The target is a rubrerythrin diiron-binding domain-containing protein from Chloroflexota, possibly one domain of a longer chain. Rubrerythrins are non-heme iron proteins, widely linked to protection against oxidative stress. The binder is a nanobody (VHH). Everything told here about structure or binding comes from a structural model: likely, but not verified by experiment.

Target sequence: MNQQDRTIAALFDRLIRGEKATQTFYLRLSEMFAHEPRAAEVWWKLAADEASHIHLLEQAREGLTAEQLAAPADPEFLRVARNAAAHSPEEGLAQVQTLEDAYQLAHATEHTEFNAVFEVVISELFPVAVQRPFVRSQLQEHVDRLGALEPPEWRYSVVAKRGTEGEK

Starting binder sequence: QVQLVESGGGLVQAGGSLRLSCTASGRTSSILMMAWFRQAPGKEREFLATVDWSDGTTYYMDSVKGRFTISRDKGKNTVYLQMDSLKPEDTAVYYCTAIDFSFGLGEYWGQGTQVTVSS

Computed backbone of the complex, before any changes:
Amino acid sequence: MNQQDRTIAALFDRLIRGEKATQTFYLRLSEMFAHEPRAAEVWWKLAADEASHIHLLEQAREGLTAEQLAAPADPEFLRVARNAAAHSPEEGLAQVQTLEDAYQLAHATEHTEFNAVFEVVISELFPVAVQRPFVRSQLQEHVDRLGALEPPEWRYSVVAKRGTEGEK
Amino acid sequence: QVQLVESGGGLVQAGGSLRLSCTASGRTSSILMMAWFRQAPGKEREFLATVDWSDGTTYYMDSVKGRFTISRDKGKNTVYLQMDSLKPEDTAVYYCTAIDFSFGLGEYWGQGTQVTVSS
Repeated sequence: MNQQDRTIAALFDRLIRGEKATQTFYLRLSEMFAHEPRAAEVWWKLAADEASHIHLLEQAREGLTAEQLAAPADPEFLRVARNAAAHSPEEGLAQVQTLEDAYQLAHATEHTEFNAVFEVVISELFPVAVQRPFVRSQLQEHVDRLGALEPPEWRYSVVAKRGTEGEK
Repeated sequence: QVQLVESGGGLVQAGGSLRLSCTASGRTSSILMMAWFRQAPGKEREFLATVDWSDGTTYYMDSVKGRFTISRDKGKNTVYLQMDSLKPEDTAVYYCTAIDFSFGLGEYWGQGTQVTVSS
């Protein structure tokens, strides 16, 4: 790996790619469960949360100088961000048969080291108005949206639909 | 705060077309996504389509894919819903929504515009 792949700029690129992959994942779930409006709306709101995470990362990056962006990033943060960017949660969508499967996949996606790195990066590099407890609260509220998919009996009963590309 | 005003609703015959507009005003610089929903009498609100404000990427629900097109004009802070091949089943109040960045993620809704499709 070259020096450009080990910089703060590279870290931001990987984190943003990871957030975009998760946004797409939730939009795909919204589409797959469109016949169940309650679930589709939850998935859409989760995608909107990912858009806010991307915005925070972009604002933090815009606040840095070219010299800061070229500086070495923490190697562990780079490892976590690279794994998230390389491993799309969309890959699990083929295995989703019910809303319960989607719920479990989303829950696993949200309980990763990626959120910890995101929290640290935003807290240390964002303008003064954003504090670490606020970022933690936003991430917790994001994960808590999955609770709107209660109860489990309902989730087992809702079957995913694959796209409609052949229906016309 | 963000205010959303929908327009373009009305009465149209089946097979016809309408274009809805939704203009955002107020603190619009942090809009992240906009979307269209609809609600027919006695039914739950239905998500239809959304657009990512920064890159223009669009997503559509199966019920409207191929008939409806969402688009945005960042310069006018406006999202559109072009509705073609309208059916009586499309009769509903159509709502524009926006998600903007704020601490606590701001979610805003318009008052809605009525679309009535007659047979």

Residues are numbered sequentially along each chain, not by an antibody scheme.

The site lies mostly on target helices. Trp44 offers a broad aromatic face, with Ala48, Ala51 and Ser52 forming a stretch of small side chains beside it and His55, Leu56 and Phe134 further along. Charged residues are interspersed, among them Glu31, Glu41, Lys45 and Asp49. In the starting pose, the binder's CDR1 and CDR3 cover much of this surface, CDR2 reaches Gln23, Leu27 and Trp44, and framework Lys65 forms a salt bridge with target Glu31.

## Variant 1: T97F

This swap in CDR3 of the starting design is predicted to be strongly deleterious. Binder Thr97 packs against target Trp44, but with Phe97 the model no longer places the binder confidently. Phenylalanine is much larger than threonine, so a likely reason is that it doesn't fit here. The starting design remains the best design so far.

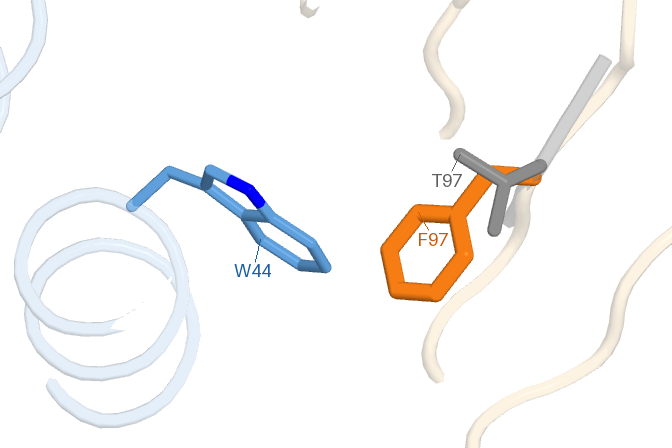
T97F beside target Trp44, with the old side chain in gray, the new one in orange and the target in blue. These views use one predicted model apiece and draw its polar contacts as dashes; the description keeps to bonds found in a majority of the models.

## Variant 2: T97A

At the same position, alanine is predicted to be about neutral. Ala97 still packs on target Trp44, as Thr97 does. The threonine hydroxyl therefore seems to add little, and a small side chain appears to be enough. With no gain to keep, Thr97 stays.

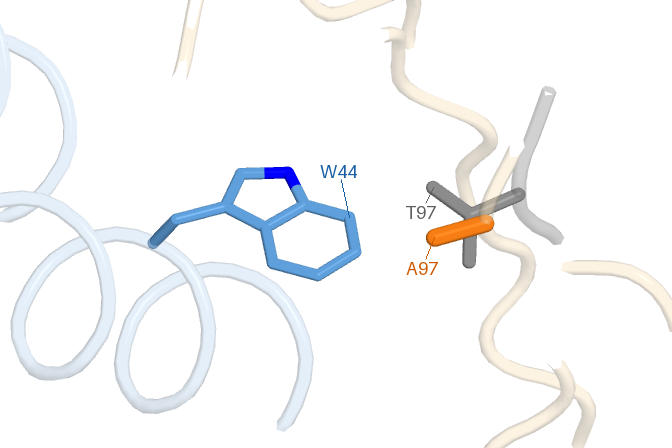
T97A beside target Trp44.

## Variant 3: L32K

This CDR1 swap makes a far poorer predicted binder. Leu32 packs on target Ala51, Ser52 and His55; with Lys32, the confident pose is gone. A charged side chain is probably a poor replacement for a hydrophobic one in packing of this kind. The swap is dropped.

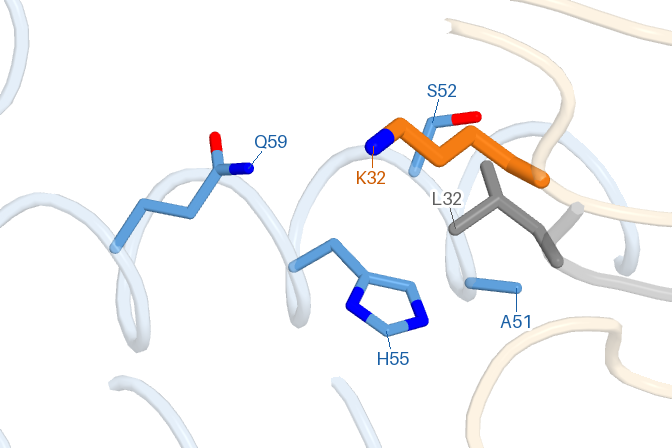
L32K near target Ala51, Ser52, His55 and Gln59.

## Variant 4: S30A

Computed binding hardly moves with this CDR1 swap. Neither Ser30 nor Ala30 holds a steady contact with the target, so losing a hydroxyl here would be expected to matter little. The best design so far keeps Ser30.

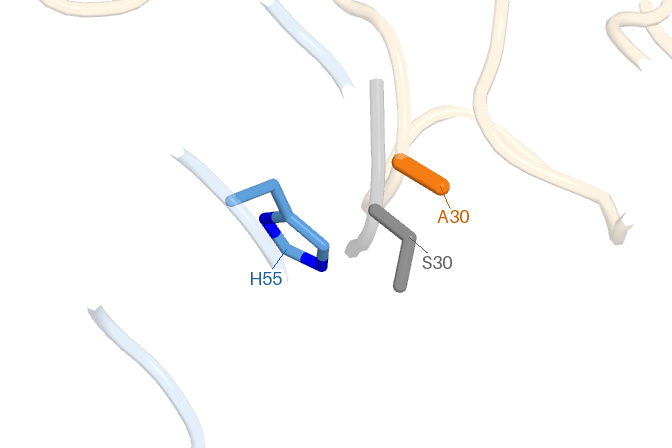
S30A, with target His55 the nearest residue drawn.

## Variant 5: L32M

Computed binding goes down sharply when methionine replaces Leu32. The leucine's packing on target Ala51, Ser52 and His55 is not confidently reproduced. Methionine is also hydrophobic, so that property alone does not seem to satisfy this spot; the shape of the side chain may matter too. Leu32 is retained.

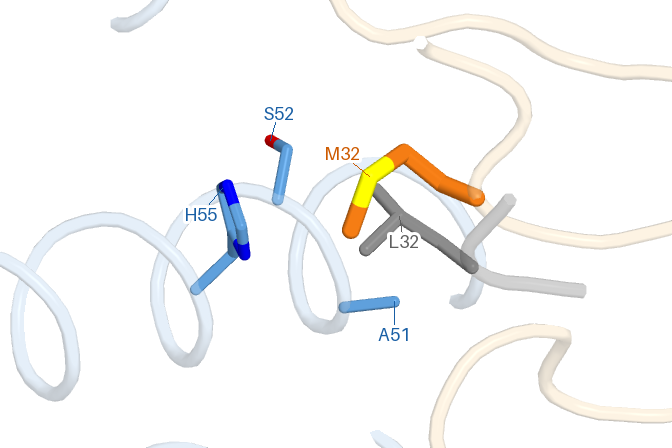
L32M near target Ala51, Ser52 and His55.

## Variant 6: A35Y

Tyrosine at this CDR1 position is predicted to be deleterious. Ala35 packs on target Trp44, and the model finds no reliable placement for the binder once Tyr35 is there. Another aromatic ring might seem a natural partner for tryptophan, but its bulk is probably too much where alanine sat. Ala35 stays.

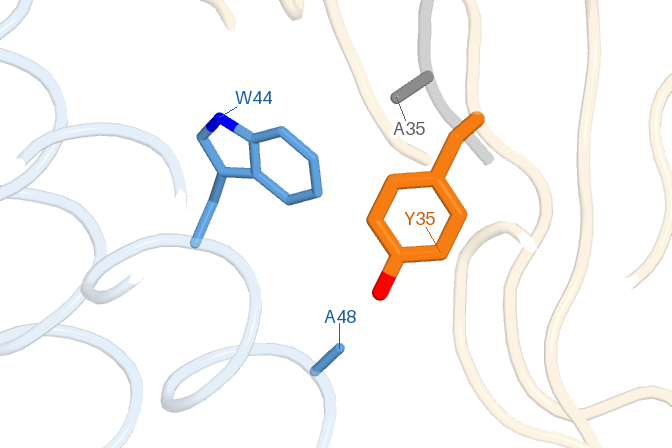
A35Y near target Trp44 and Ala48.

## Variant 7: D55H

This CDR2 swap gives a poorer predicted binder. Asp55 has no steady contact with the target in the best design so far, yet the variant's pose can't be trusted. The contacts don't explain the drop, and Asp55 is kept.

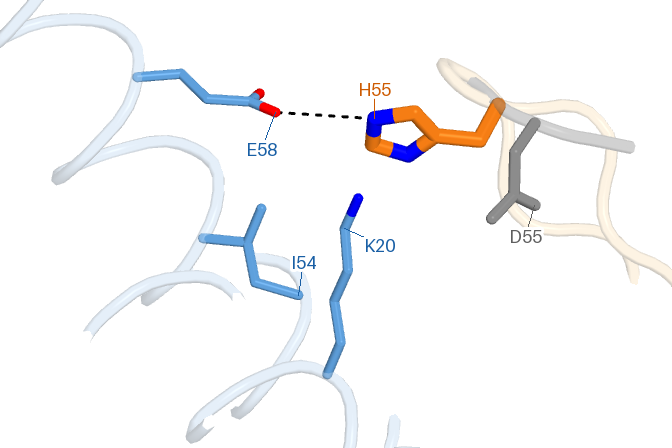
D55H near target Lys20, Ile54 and Glu58.

## Variant 8: E107G

Removing this CDR3 side chain is predicted to be deleterious. Glu107 forms a salt bridge with target Lys45, although it also sits near the like charge of target Glu41. Glycine has no side chain with which to pair with the lysine, and the model loses confidence in the pose. Loss of the favorable charge pair is the likely reason. Glu107 remains.

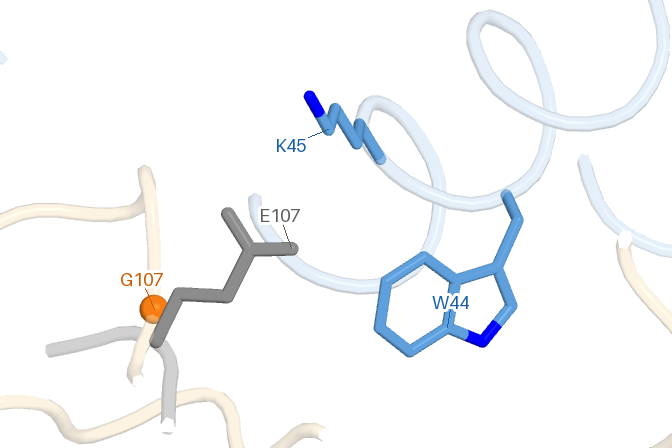
E107G near target Trp44 and Lys45.

## Variant 9: T50A

Computed binding falls a long way with this CDR2 swap. Thr50 both packs on target Trp44 and hydrogen-bonds to it; with Ala50, no dependable pose is left. Alanine lacks the hydroxyl, so the missing hydrogen bond may well account for the loss. The best design so far is unchanged.

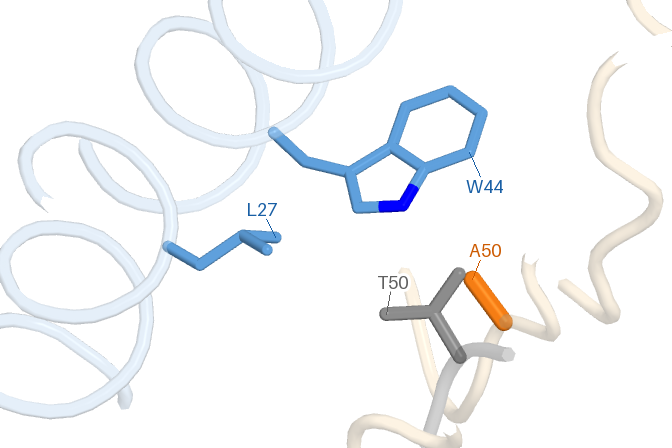
T50A near target Leu27 and Trp44.

## Variant 10: G106K

This CDR3 swap is predicted to be beneficial. Neither Gly106 nor Lys106 makes a steady contact with the target, so the contacts offer no explanation for the gain. G106K is carried forward, and the design that holds it becomes the best so far.

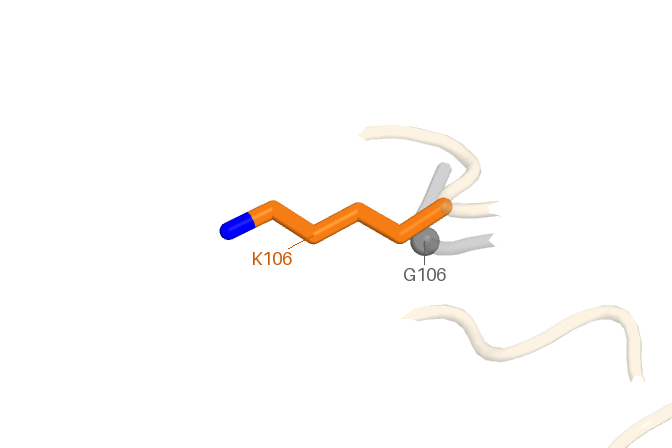
G106K, with no target residue close enough to be drawn.

## Variant 11: F101M

Built on the G106K design, this CDR3 swap is a far poorer predicted binder. Phe101 packs on target Ser52, His55, Leu56 and Phe134, and Met101 leaves the binder without a confident placement. Methionine is hydrophobic but not aromatic, which suggests that the ring itself is valuable here. Phe101 stays.

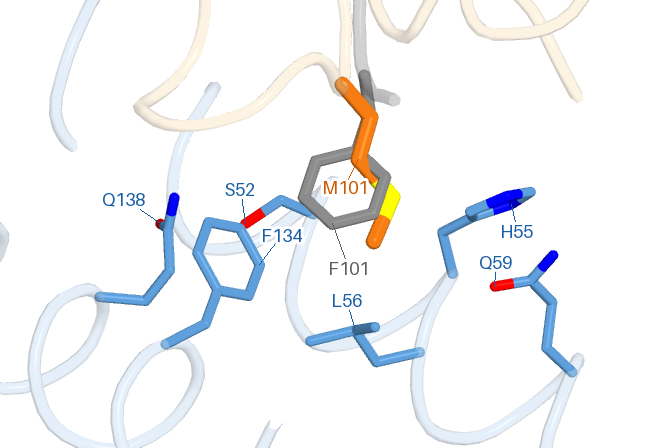
F101M near target Ser52, His55, Leu56, Gln59, Phe134 and Gln138.

## Variant 12: F101L

Leucine in the same place is also predicted to be strongly deleterious. Once more, the packing on target Ser52, His55, Leu56 and Phe134 gives way to an unreliable pose. Leucine, too, is hydrophobic but smaller than phenylalanine and without a ring, in keeping with a need for the aromatic side chain. Lys106 and Phe101 are both kept.

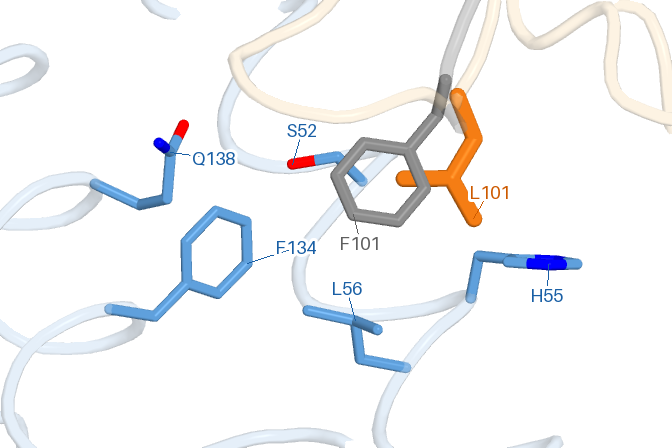
F101L near target Ser52, His55, Leu56, Phe134 and Gln138.

## Variant 13: L32I

Back in CDR1, this swap takes computed binding far down. Leu32 still packs on target Ala51, Ser52 and His55 in the best design so far, but the model cannot settle the variant with Ile32. Isoleucine matches leucine in size and hydrophobicity and differs in where it branches, so the fit here appears to depend on shape. Leu32 remains.

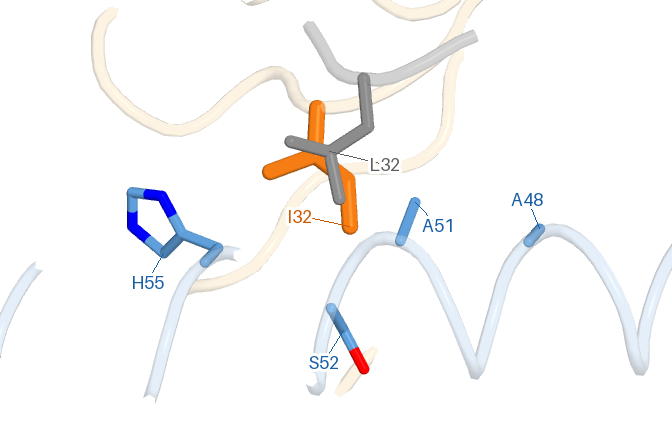
L32I near target Ala48, Ala51, Ser52 and His55.

## Variant 14: T57I

This CDR2 swap is a better predicted binder. Residue 57 has no steady target contact as either threonine or isoleucine. Elsewhere, binder Glu44 now packs on target Pro37, Asp55 forms a salt bridge with Lys20, and Tyr59 packs on Arg28, while Met33 loses its packing on Leu27. How the swap would bring about these shifts is unclear. T57I joins G106K in the best design so far.

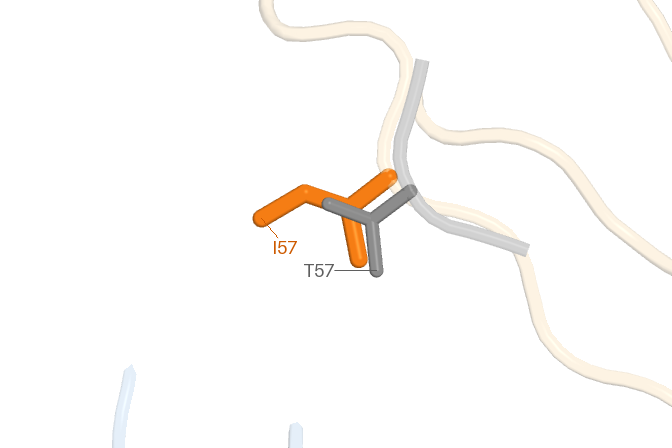
T57I, with no target residue close enough to be drawn.

## Variant 15: D55S/L105R

Together, these swaps in CDR2 and CDR3 are predicted to be beneficial. Ser55 gives up the salt bridge that Asp55 made with target Lys20. Leu105 packed on target Asp49 and Ser52; Arg105 still packs on Asp49 and adds a salt bridge to it, a side-chain hydrogen bond to the backbone of Lys45, and a hydrogen bond from its own backbone to Gln138. It also lies near the like charge of target Arg145. The new polar contacts may outweigh that, but this variant alone can't divide the credit between its swaps. Both are carried forward.

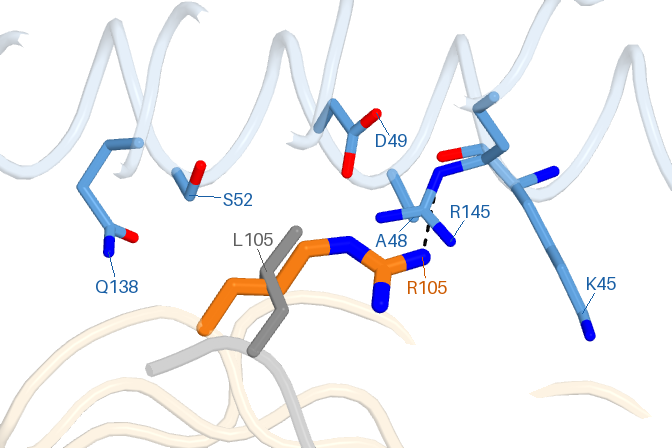
L105R near target Lys45, Ala48, Asp49, Ser52, Gln138 and Arg145.

## Variant 16: A35E

Glutamate at this CDR1 position is predicted to be strongly deleterious. Ala35 packs on target Trp44; Glu35 leaves no confident pose. It is larger than alanine and charged, and either property could be unwelcome against the tryptophan. Ala35 stays in the best design so far.

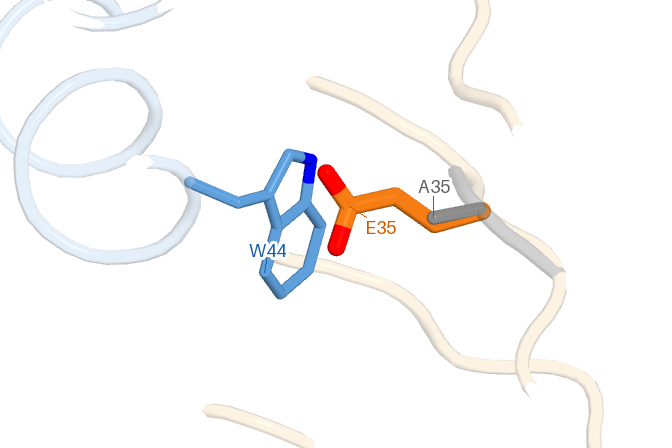
A35E near target Trp44, with the variant laid onto the earlier design's pose.

## Variant 17: R105L

Restoring leucine while Ser55 stays in place makes a far poorer predicted binder. Leu105 keeps the packing on target Asp49 but loses the salt bridge and the hydrogen bonds to Lys45 and Gln138, along with the proximity to Arg145. This isolates position 105: with Ser55 present, arginine is strongly favored, probably for its charge and polar contacts. Arg105 is kept.

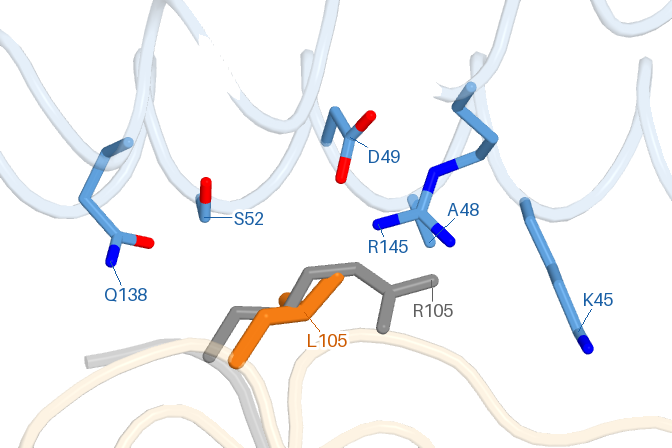
R105L near target Lys45, Ala48, Asp49, Ser52, Gln138 and Arg145.

## Variant 18: D52T

This CDR2 swap sends computed binding sharply down. Asp52 hydrogen-bonds to target Gln23, whereas Thr52 has only marginal contact with it. Binder Glu107 also loses its packing on target Lys45. The weakened polar contact with Gln23 is a plausible cause, so Asp52 remains.

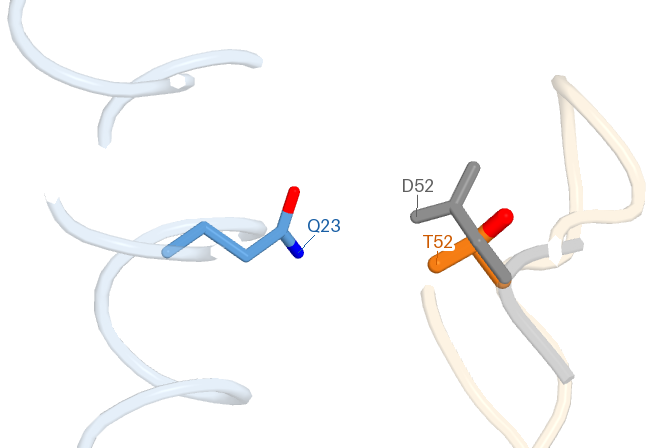
D52T near target Gln23.

## The design that results

The overall best design carries G106K, T57I, D55S and L105R, and is predicted to bind far better than the starting design. Its modelled pose is confident. Leu32, Ala35, Thr50, Asp52, Thr97 and Phe101 keep their places at the interface, Arg105 adds its polar contacts, and unchanged framework Arg45 now pairs with target Glu41.

Final binder sequence: QVQLVESGGGLVQAGGSLRLSCTASGRTSSILMMAWFRQAPGKEREFLATVDWSSGITYYMDSVKGRFTISRDKGKNTVYLQMDSLKPEDTAVYYCTAIDFSFGRKEYWGQGTQVTVSS

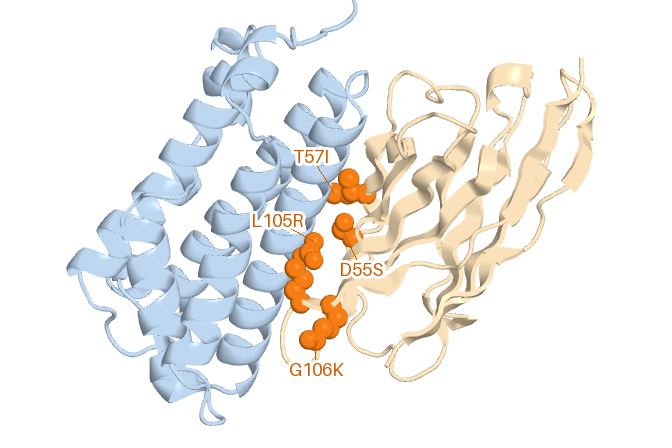
The whole final complex, with the target in pale blue, the binder in pale orange and the side chains that differ from the start as orange spheres.

## What this target wants from a binder

The predictions favor small side chains facing target Trp44: alanine at 35, and threonine or alanine at 97. Bulk at either position is best avoided, as is charge at 35. Thr50 should keep its hydroxyl. Beside the tryptophan, position 32 wants leucine specifically, since lysine, methionine and isoleucine all fare far worse. Position 101 wants phenylalanine, not a hydrophobic side chain without a ring.

Around this core, polar partners matter. The predictions favor Asp52 for Gln23, Glu107 for Lys45, and Arg105 for Asp49 and its neighbors. The case for Arg105 is firm only with Ser55 present; the effect of Ser55 itself was never isolated, though histidine at 55 did poorly in the starting design. Lys106 and Ile57 are favored without direct contacts to explain them, so they are better treated as useful observations than as rules. Position 30 tolerates either serine or alanine.